The target is a DUF4287 domain-containing protein from Actinomycetota, possibly a single domain of it.

Target sequence: MGYWHSVMKDIADLKYPQQIAYLKEEHGFSQEHANALVMYSRGSKSSKRFSTFDSFLAKHDVVKQKTVKKIFKSIQSKYPKLELVIAWNQPMLKLDKDYIFGVSIARNHILIAPFNSEVIKSMEKDLHGFKVNKKTIQVPVDWKVDEKLLHKMIRLNLKNLRD

Starting minibinder: SERERRQFEELSGFPADRIADMTDVDELVDFLAGIPPDVFPQFGGEFLRFANRMIAEVAERERRLQ

The two are predicted to dock like this:
């Protein structure tokens, strides 16, 4: 790690294609090994910032911070046993070993996820006003948080766990 | 276990949906680098294979825009 850490520091200002070319040409890396080293290097520079909910939010503008805080507050107010954790560098709500809900922040929208495709199917009518991806739902960055929608999503998810 | 495998598959929907229209490979690599395989360490190899596929896809999208 010490040697490769030093190498990656020397090329940290390069864009991804140049980092890969350097590792492949100067050090004989495969594409996949170069990808792993680049990701590891970039992740270690920022790993501390993603350990808390506040550190996750701090990377985003105040509008997104406010909306995401409201989403989690709304859910946790009704379901206080759900634990807010950072997992896969994203804020999530967990019950014991099961991931129940999560949020990711894109440039122009917020993604919410129940981590249960059956819940999304069950809520098809409730979600008509949203762009629904494969496993996530897009909401506006300044969404007027629909607490009833969120509570229904969590209720259905928790019911499916017990079944 | 099968529960853990199912959860991994559902959780992997975040990166997949988040990157669906990305065209900047450096942005993608920064995003993926922030997702260590800390939830299910036994699936670290699967995450790396997933990440390699996504990098290839976004790099191709970026190339097509040139």
């Amino acid at each position: 790690m010490g040697y490769w850490h030093s190498v990656m520091k020397d090329i940290a200002d390069l864009k991804y294609p140049q980092q890969i070319a350097y590792l492949k040409e100067e050090h004989g890396f495969s594409q996949e090994h170069a990808n792993a080293l680049v990701m590891y290097s970039r992740g270690s520079k920022s790993s501390k910032r993603f350990s808390t909910f506040d550190s996750f939010l701090a990377k985003h503008d105040v509008v997104k911070q406010k909306t995401v805080k409201k989403i989690f507050k709304s859910i946790q107010s009704k379901y206080p046993k759900l634990e807010l954790v950072i997992a896969w560098n994203q804020p999530m709500l967990k019950l014991d070993k099961d991931y129940i809900f999560g949020v990711s922040i894109a440039r122009n929208h917020i993604l919410i996820a129940p981590f249960n495709s059956e819940v999304i199917k069950s809520m098809e009518k409730d979600l008509h006003g949203f762009k629904v991806n494969k496993k996530t739902i897009q909401v506006p960055v300044d969404w007027k948080v629909d607490e009833k929608l969120l509570h229904k999503m969590i209720r259905l998810n928790l019911k499916n766990l017990r079944d | 276990s099968e529960r853990e495998r199912r959860q991994f598959e559902e959780l992997s929907g975040f990166p997949a949906d988040r990157i669906a229209d990305m065209t900047d490979v450096d942005e993608l690599v920064d995003f993926l680098a922030g997702i260590p395989p800390d939830v299910f360490p036994q699936f670290g190899g699967e995450f790396l294979r997933f990440a390699n596929r996504m990098i290839a896809e976004v790099a191709e999208r970026e190339r097509r825009l040139q």

All structures and outcomes described here are model predictions rather than experimental results.

The first variant combines F14M and G44E and ranks higher than the starting design. In binder helix 1, Met14 retains the phenylalanine's contacts with target Val103, Ser104 and Phe115 and adds Gly102, but loses others, including Met92. Its flexibility may suit this strand surface. In helix 3, Glu44 hydrogen-bonds to target Tyr40, where glycine had no stable partner. Either edit could be responsible, and both enter the running best.

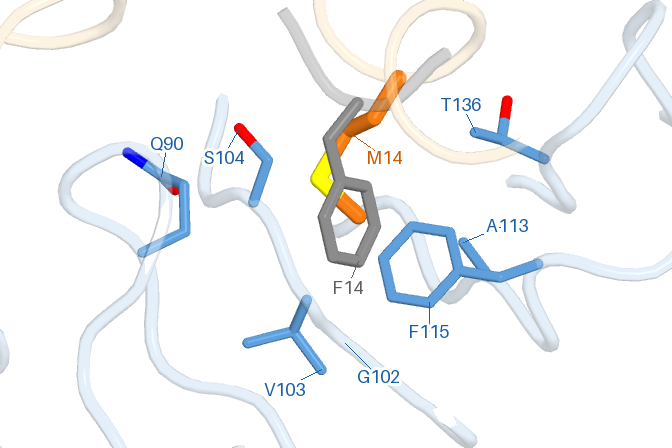
F14M near target Val103, Ser104 and Phe115, with the old side chain gray, the new one orange and target residues blue. These views use one predicted model apiece and draw its polar contacts as dashes; the discussion ignores those that don't recur across predictions.

With D17F and F31L, predicted affinity is far lower. Binder Asp17 hydrogen-bonds to target Thr136 and to the loop backbone at Lys135 and Thr136. Phe17 lies against target Leu111 and Asn133 but cannot replace these bonds, a plausible cost. Binder Leu31 only grazes target Gln90, which Phe31 contacted. Neither edit is kept.

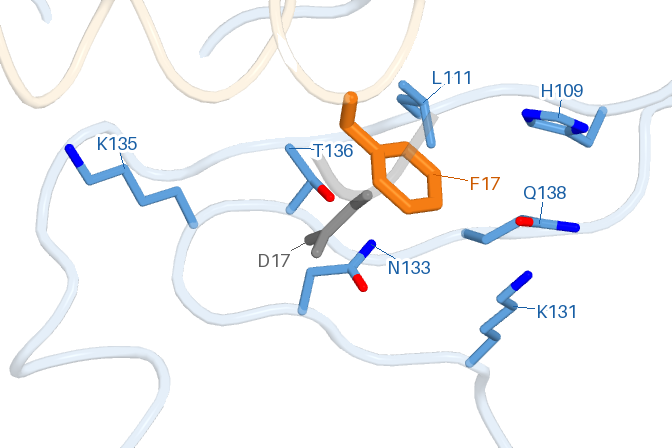
D17F beside target Leu111, Asn133, Lys135 and Thr136.

P36A with I55F is predicted to boost binding. In binder helix 3, Phe55 keeps the isoleucine's contacts with target Tyr16 and Asn35 and also reaches Met39, suggesting room for an aromatic ring. Neither residue at binder position 36 engages the target consistently, though binder Asp30 gains a salt bridge to target Lys48. The edits' contributions cannot be separated, and this variant becomes the running best.

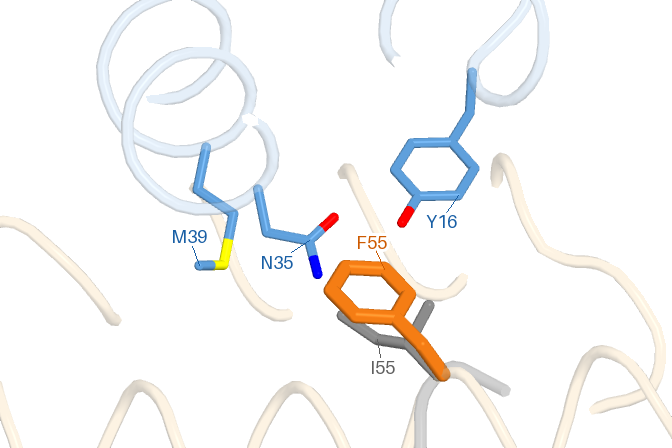
I55F with target Tyr16, Asn35 and Met39.

A variant carrying L11M and M14F ranks lower than the running best. Binder Met11 meets the same hydrophobic target residues as leucine: Trp88, Met92, Tyr99 and Phe115. Binder Phe14 keeps the methionine's partners and adds target Met92. These contacts do not explain the decline, and Leu11 and Met14 stay.

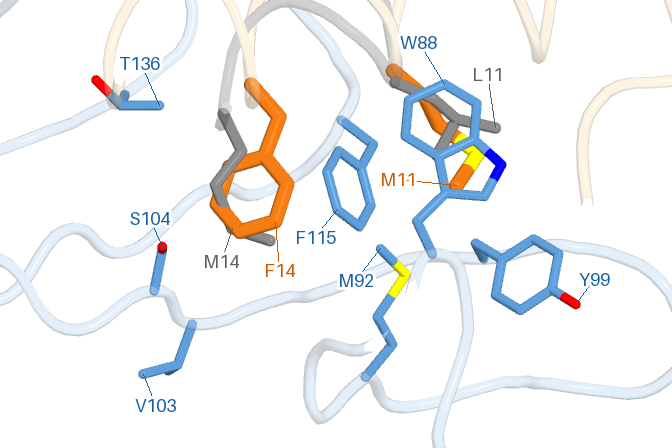
M14F and L11M among target Trp88, Met92, Tyr99, Val103 and Phe115.

M14P and A33D together are predicted to diminish binding sharply. Binder Pro14 no longer reaches target Gln90 or the strand from Gly102 to Ser104, and proline may also distort the helix. In helix 2, Asp33 exchanges alanine's packing against target Met39 and Arg42 for a hydrogen bond to Ser47. The salt bridge between binder Asp30 and target Arg42 disappears too. Both edits are dropped.

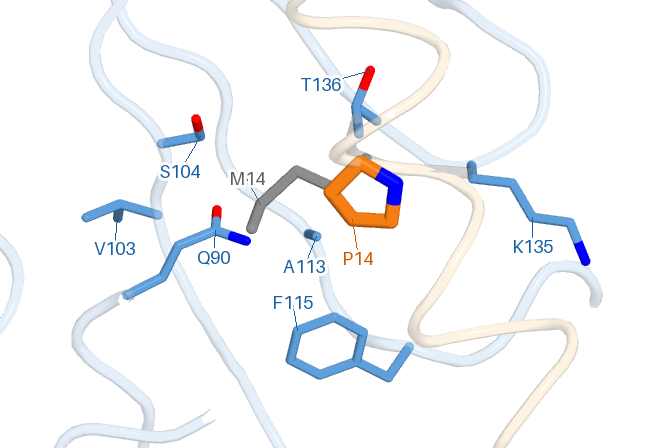
M14P near target Val103, Ser104, Ala113 and Phe115.

Pairing E10L with D17E gives a variant that ranks far lower and cannot be placed reliably on the target. In the running best, binder Glu10 forms a salt bridge with target Lys135 and hydrogen-bonds to Ser117, which a leucine side chain cannot do. Glu17 preserves charge but may be too long for the aspartate's loop bonds. The pair is discarded.

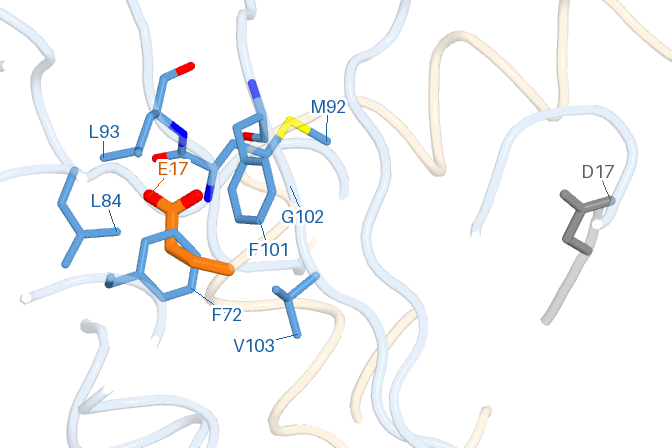
D17E, with the variant laid onto the earlier design's pose and target residues including Met92, Phe101 and Val103 drawn.

For F8S with P15R, predicted affinity is much lower. Binder Phe8 and Pro15 both rest against target Trp88. Arg15 still touches it, but the small, polar Ser8 does not, and the binder shifts position. Reduced nonpolar cover for the tryptophan is one possible cause. The running best stands.

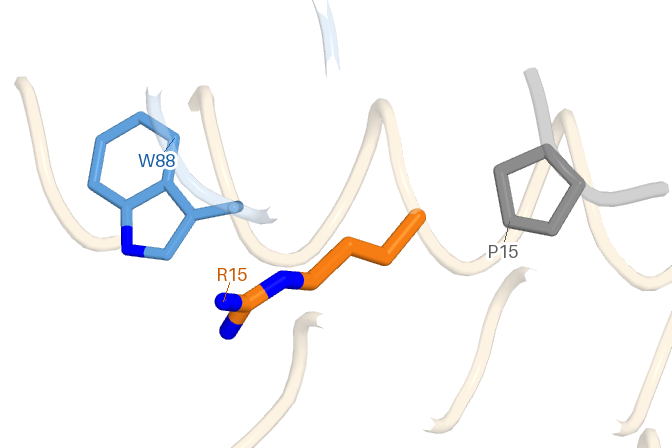
P15R beside target Trp88, with the old binder laid onto the new pose.

The D26A and E27L variant ranks far lower, and its position on the target is uncertain. In binder helix 2, Asp26 forms a salt bridge with target Arg42 and a hydrogen bond to the Tyr16 backbone, and alanine's side chain can supply neither. Binder Glu27 has no consistent target partner, so any cost there is harder to explain. Neither edit carries forward.

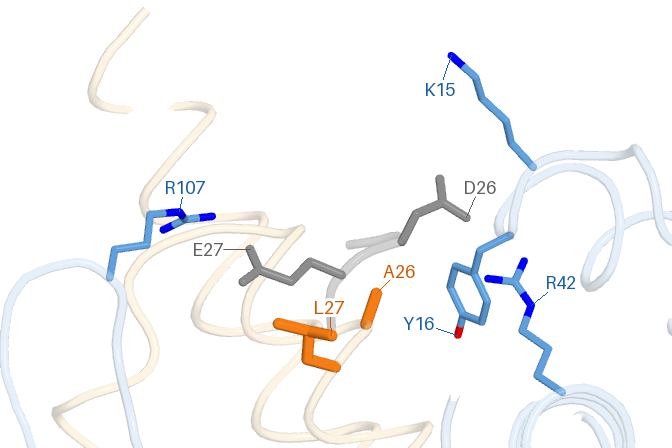
D26A and E27L near target Lys15, Tyr16, Arg42 and Arg107, with the variant laid onto the earlier design's pose.

E27K plus P37I is predicted to diminish binding greatly. Binder position 27 remains uninvolved with the target, while Ile37 keeps proline's contact with target Arg49 and adds Gly43. These local changes offer little explanation, although binder Asp17 loses its bond to the target's Lys135 backbone. The charge reversal might also be unfavorable near this basic surface. Both edits are set aside.

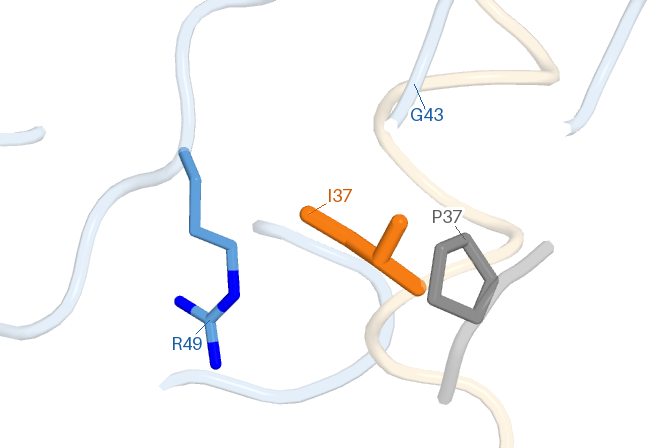
P37I with target Gly43 and Arg49.

With F8L and I35V, the design ranks much lower. Binder Leu8 in helix 1 and Val35 in helix 2 both still touch target Trp88, so the contacts leave the drop unexplained. Each side chain is smaller than its predecessor and may fit less closely around the indole ring. Phe8 and Ile35 are retained.

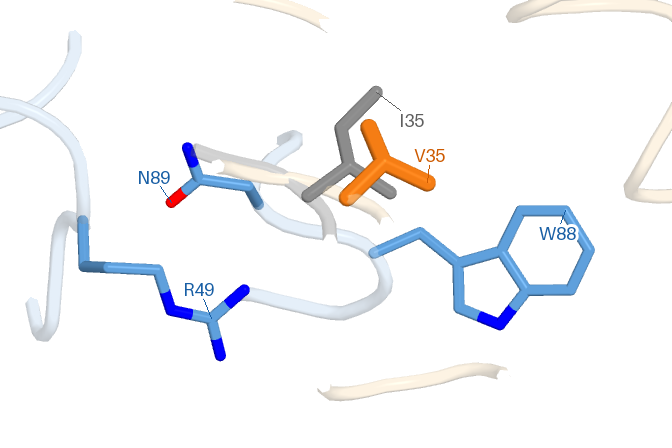
I35V near target Arg49, Trp88 and Asn89.

Predicted affinity is lower with D17E and P37E. Binder Glu17 stays against target Asn133 and Thr136 but loses the aspartate's hydrogen bonds, suggesting that length matters as well as charge. Binder Glu37 leaves target Arg49 and only brushes Gly43 and Ser44, while the neighboring Asp38 loses its salt bridge to that arginine. The running best is unchanged.

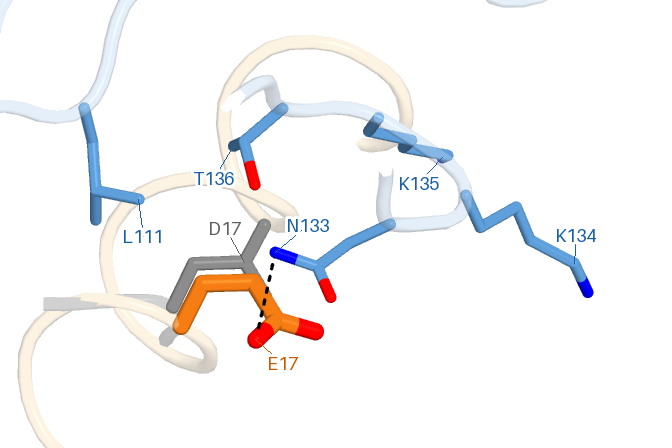
D17E beside target Asn133, Lys135 and Thr136.

Combining E10D and I35F yields a far lower rank and no dependable binding arrangement. Binder Asp10 may be too short to reach target Ser117 and Lys135 as glutamate does, and Phe35 may crowd target Trp88, where isoleucine fits. Without a trustworthy structure, both explanations are tentative. Neither edit is adopted.

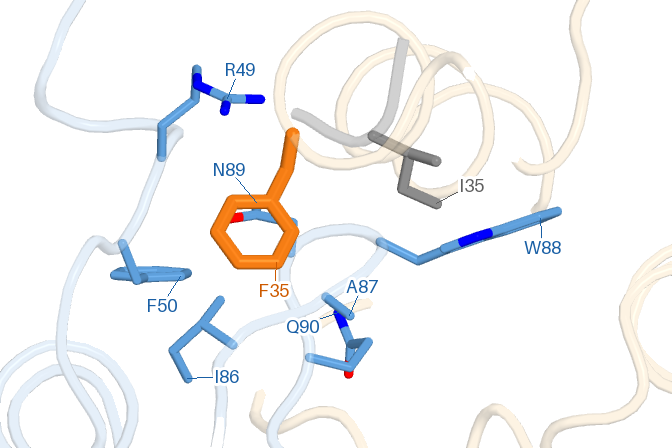
I35F near target Arg49, Trp88 and Asn89, with the variant laid onto the earlier design's pose.

A variant with D17S and E27P ranks far lower, again with its placement unresolved. Binder Ser17 lacks the carboxylate that engages the target loop at Lys135 and Thr136. Proline at binder position 27 replaces a residue with no regular target contact, but could disrupt helix 2 directly beside Asp26. The variant is dropped.

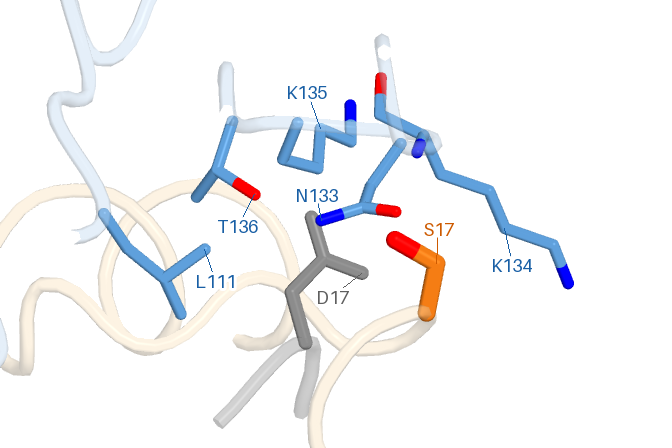
D17S near target Asn133, Lys135 and Thr136, with the variant laid onto the earlier design's pose.

F8D and E10F are predicted to diminish binding substantially. Binder Asp8 gives up the phenylalanine's contact with target Trp88. Binder Phe10 now meets target Trp88 and Met92, but the glutamate's bonds to Ser117 and Lys135 are gone. An aromatic ring at the new position apparently does not offset these losses, and neither edit is kept.

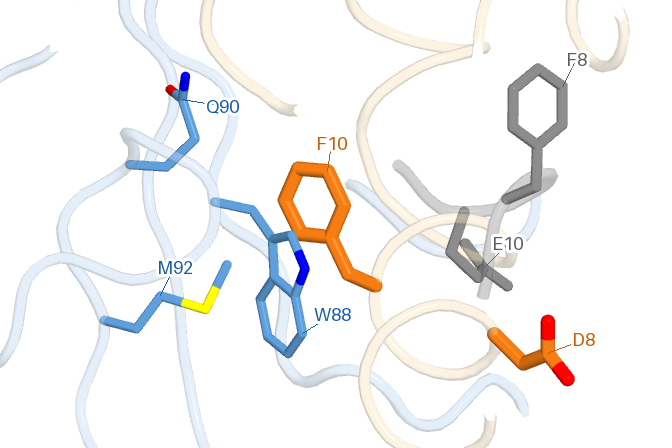
E10F and F8D with target Trp88, Gln90 and Met92, the old binder laid onto the new pose.

The pair S12D and D26Q ranks much lower. Binder Asp12 touches target Trp88 as serine does, but puts a charge beside the ring. Neutral Gln26 makes only marginal contact with target Tyr16 and Arg42, losing the aspartate's hydrogen bond and salt bridge. Either change could be costly, and the running best stays.

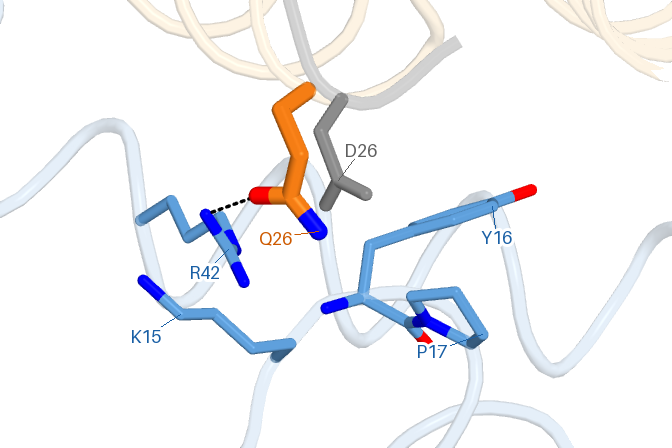
D26Q near target Lys15, Tyr16, Pro17 and Arg42.

With S12M and F40Q, predicted affinity is higher. Binder Met12 also touches target Trp88, and its longer nonpolar chain may cover the ring better than serine. In the binder's loop, Gln40 relinquishes the phenylalanine's contact with target Tyr40, while binder Ala36 gains contacts with target Met39 and Tyr40. Neither edit can be credited alone, and both join the running best.

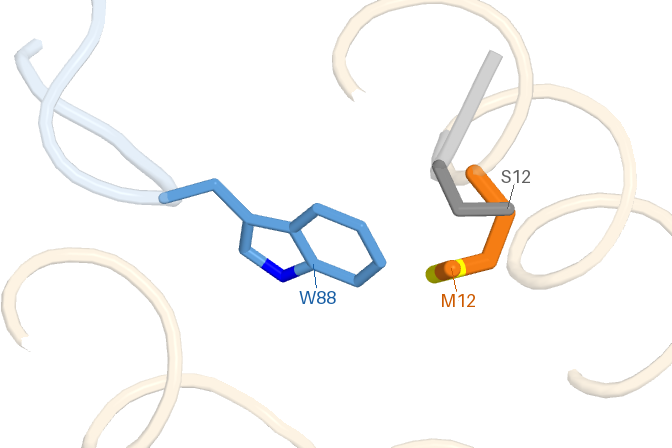
S12M beside target Trp88.

M14F with P37G ranks lower. Binder Phe14 again adds target Met92 to the methionine's partners, while binder Gly37 scarcely reaches target Arg49 and may loosen the end of helix 2. Both reversions to Phe14 accompany a decline, which is consistent with a preference for methionine, though neither isolates it. Met14 and Pro37 remain.

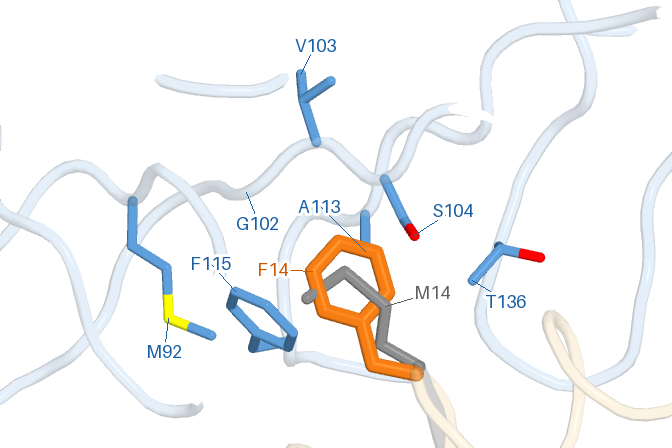
M14F among target Met92, Val103, Ser104, Ala113 and Phe115.

The overall best design carries S12M, F14M, P36A, F40Q, G44E and I55F. It ranks far higher than the start, and its interface is predicted with confidence.

Final sequence: SERERRQFEELMGMPADRIADMTDVDELVDFLAGIAPDVQPQFEGEFLRFANRMFAEVAERERRLQ

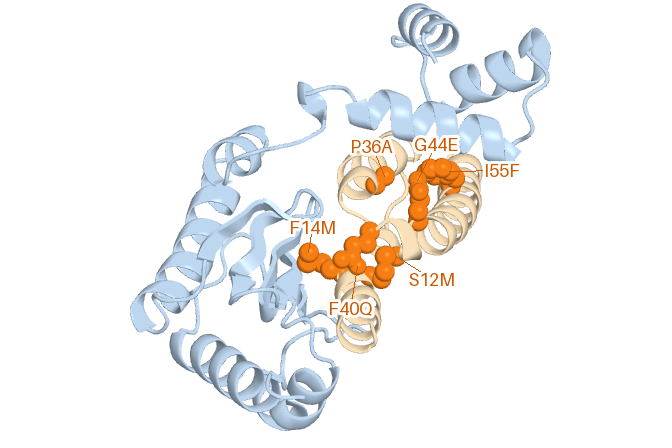
The final complex, with the target pale blue, the binder pale orange and side chains that differ from the start as orange spheres.

The predictions favor nonpolar cover around target Trp88, supplied by binder Phe8, Leu11, Met12, Pro15, Ile35 and Val39. They also favor a flexible methionine at binder position 14, against the target strand bearing Val103, and an aromatic ring at position 55, beside target Tyr16 and Met39. Because edits come in pairs, each single-position preference is an inference.

The favored polar anchors are acids of specific length: binder Glu10 for target Ser117 and Lys135, Asp17 for the target loop at Lys135 and Thr136, and Asp26 for target Tyr16 and Arg42. Every variant that alters one of them ranks lower, even when the charge is preserved. Binder Asp30 and Asp38 add salt bridges to target Arg42, Lys48 and Arg49. The predictions argue against shrinking binder Phe8, resizing Ile35, replacing Glu27 or Pro37, or introducing proline within the helices at positions 14 and 27.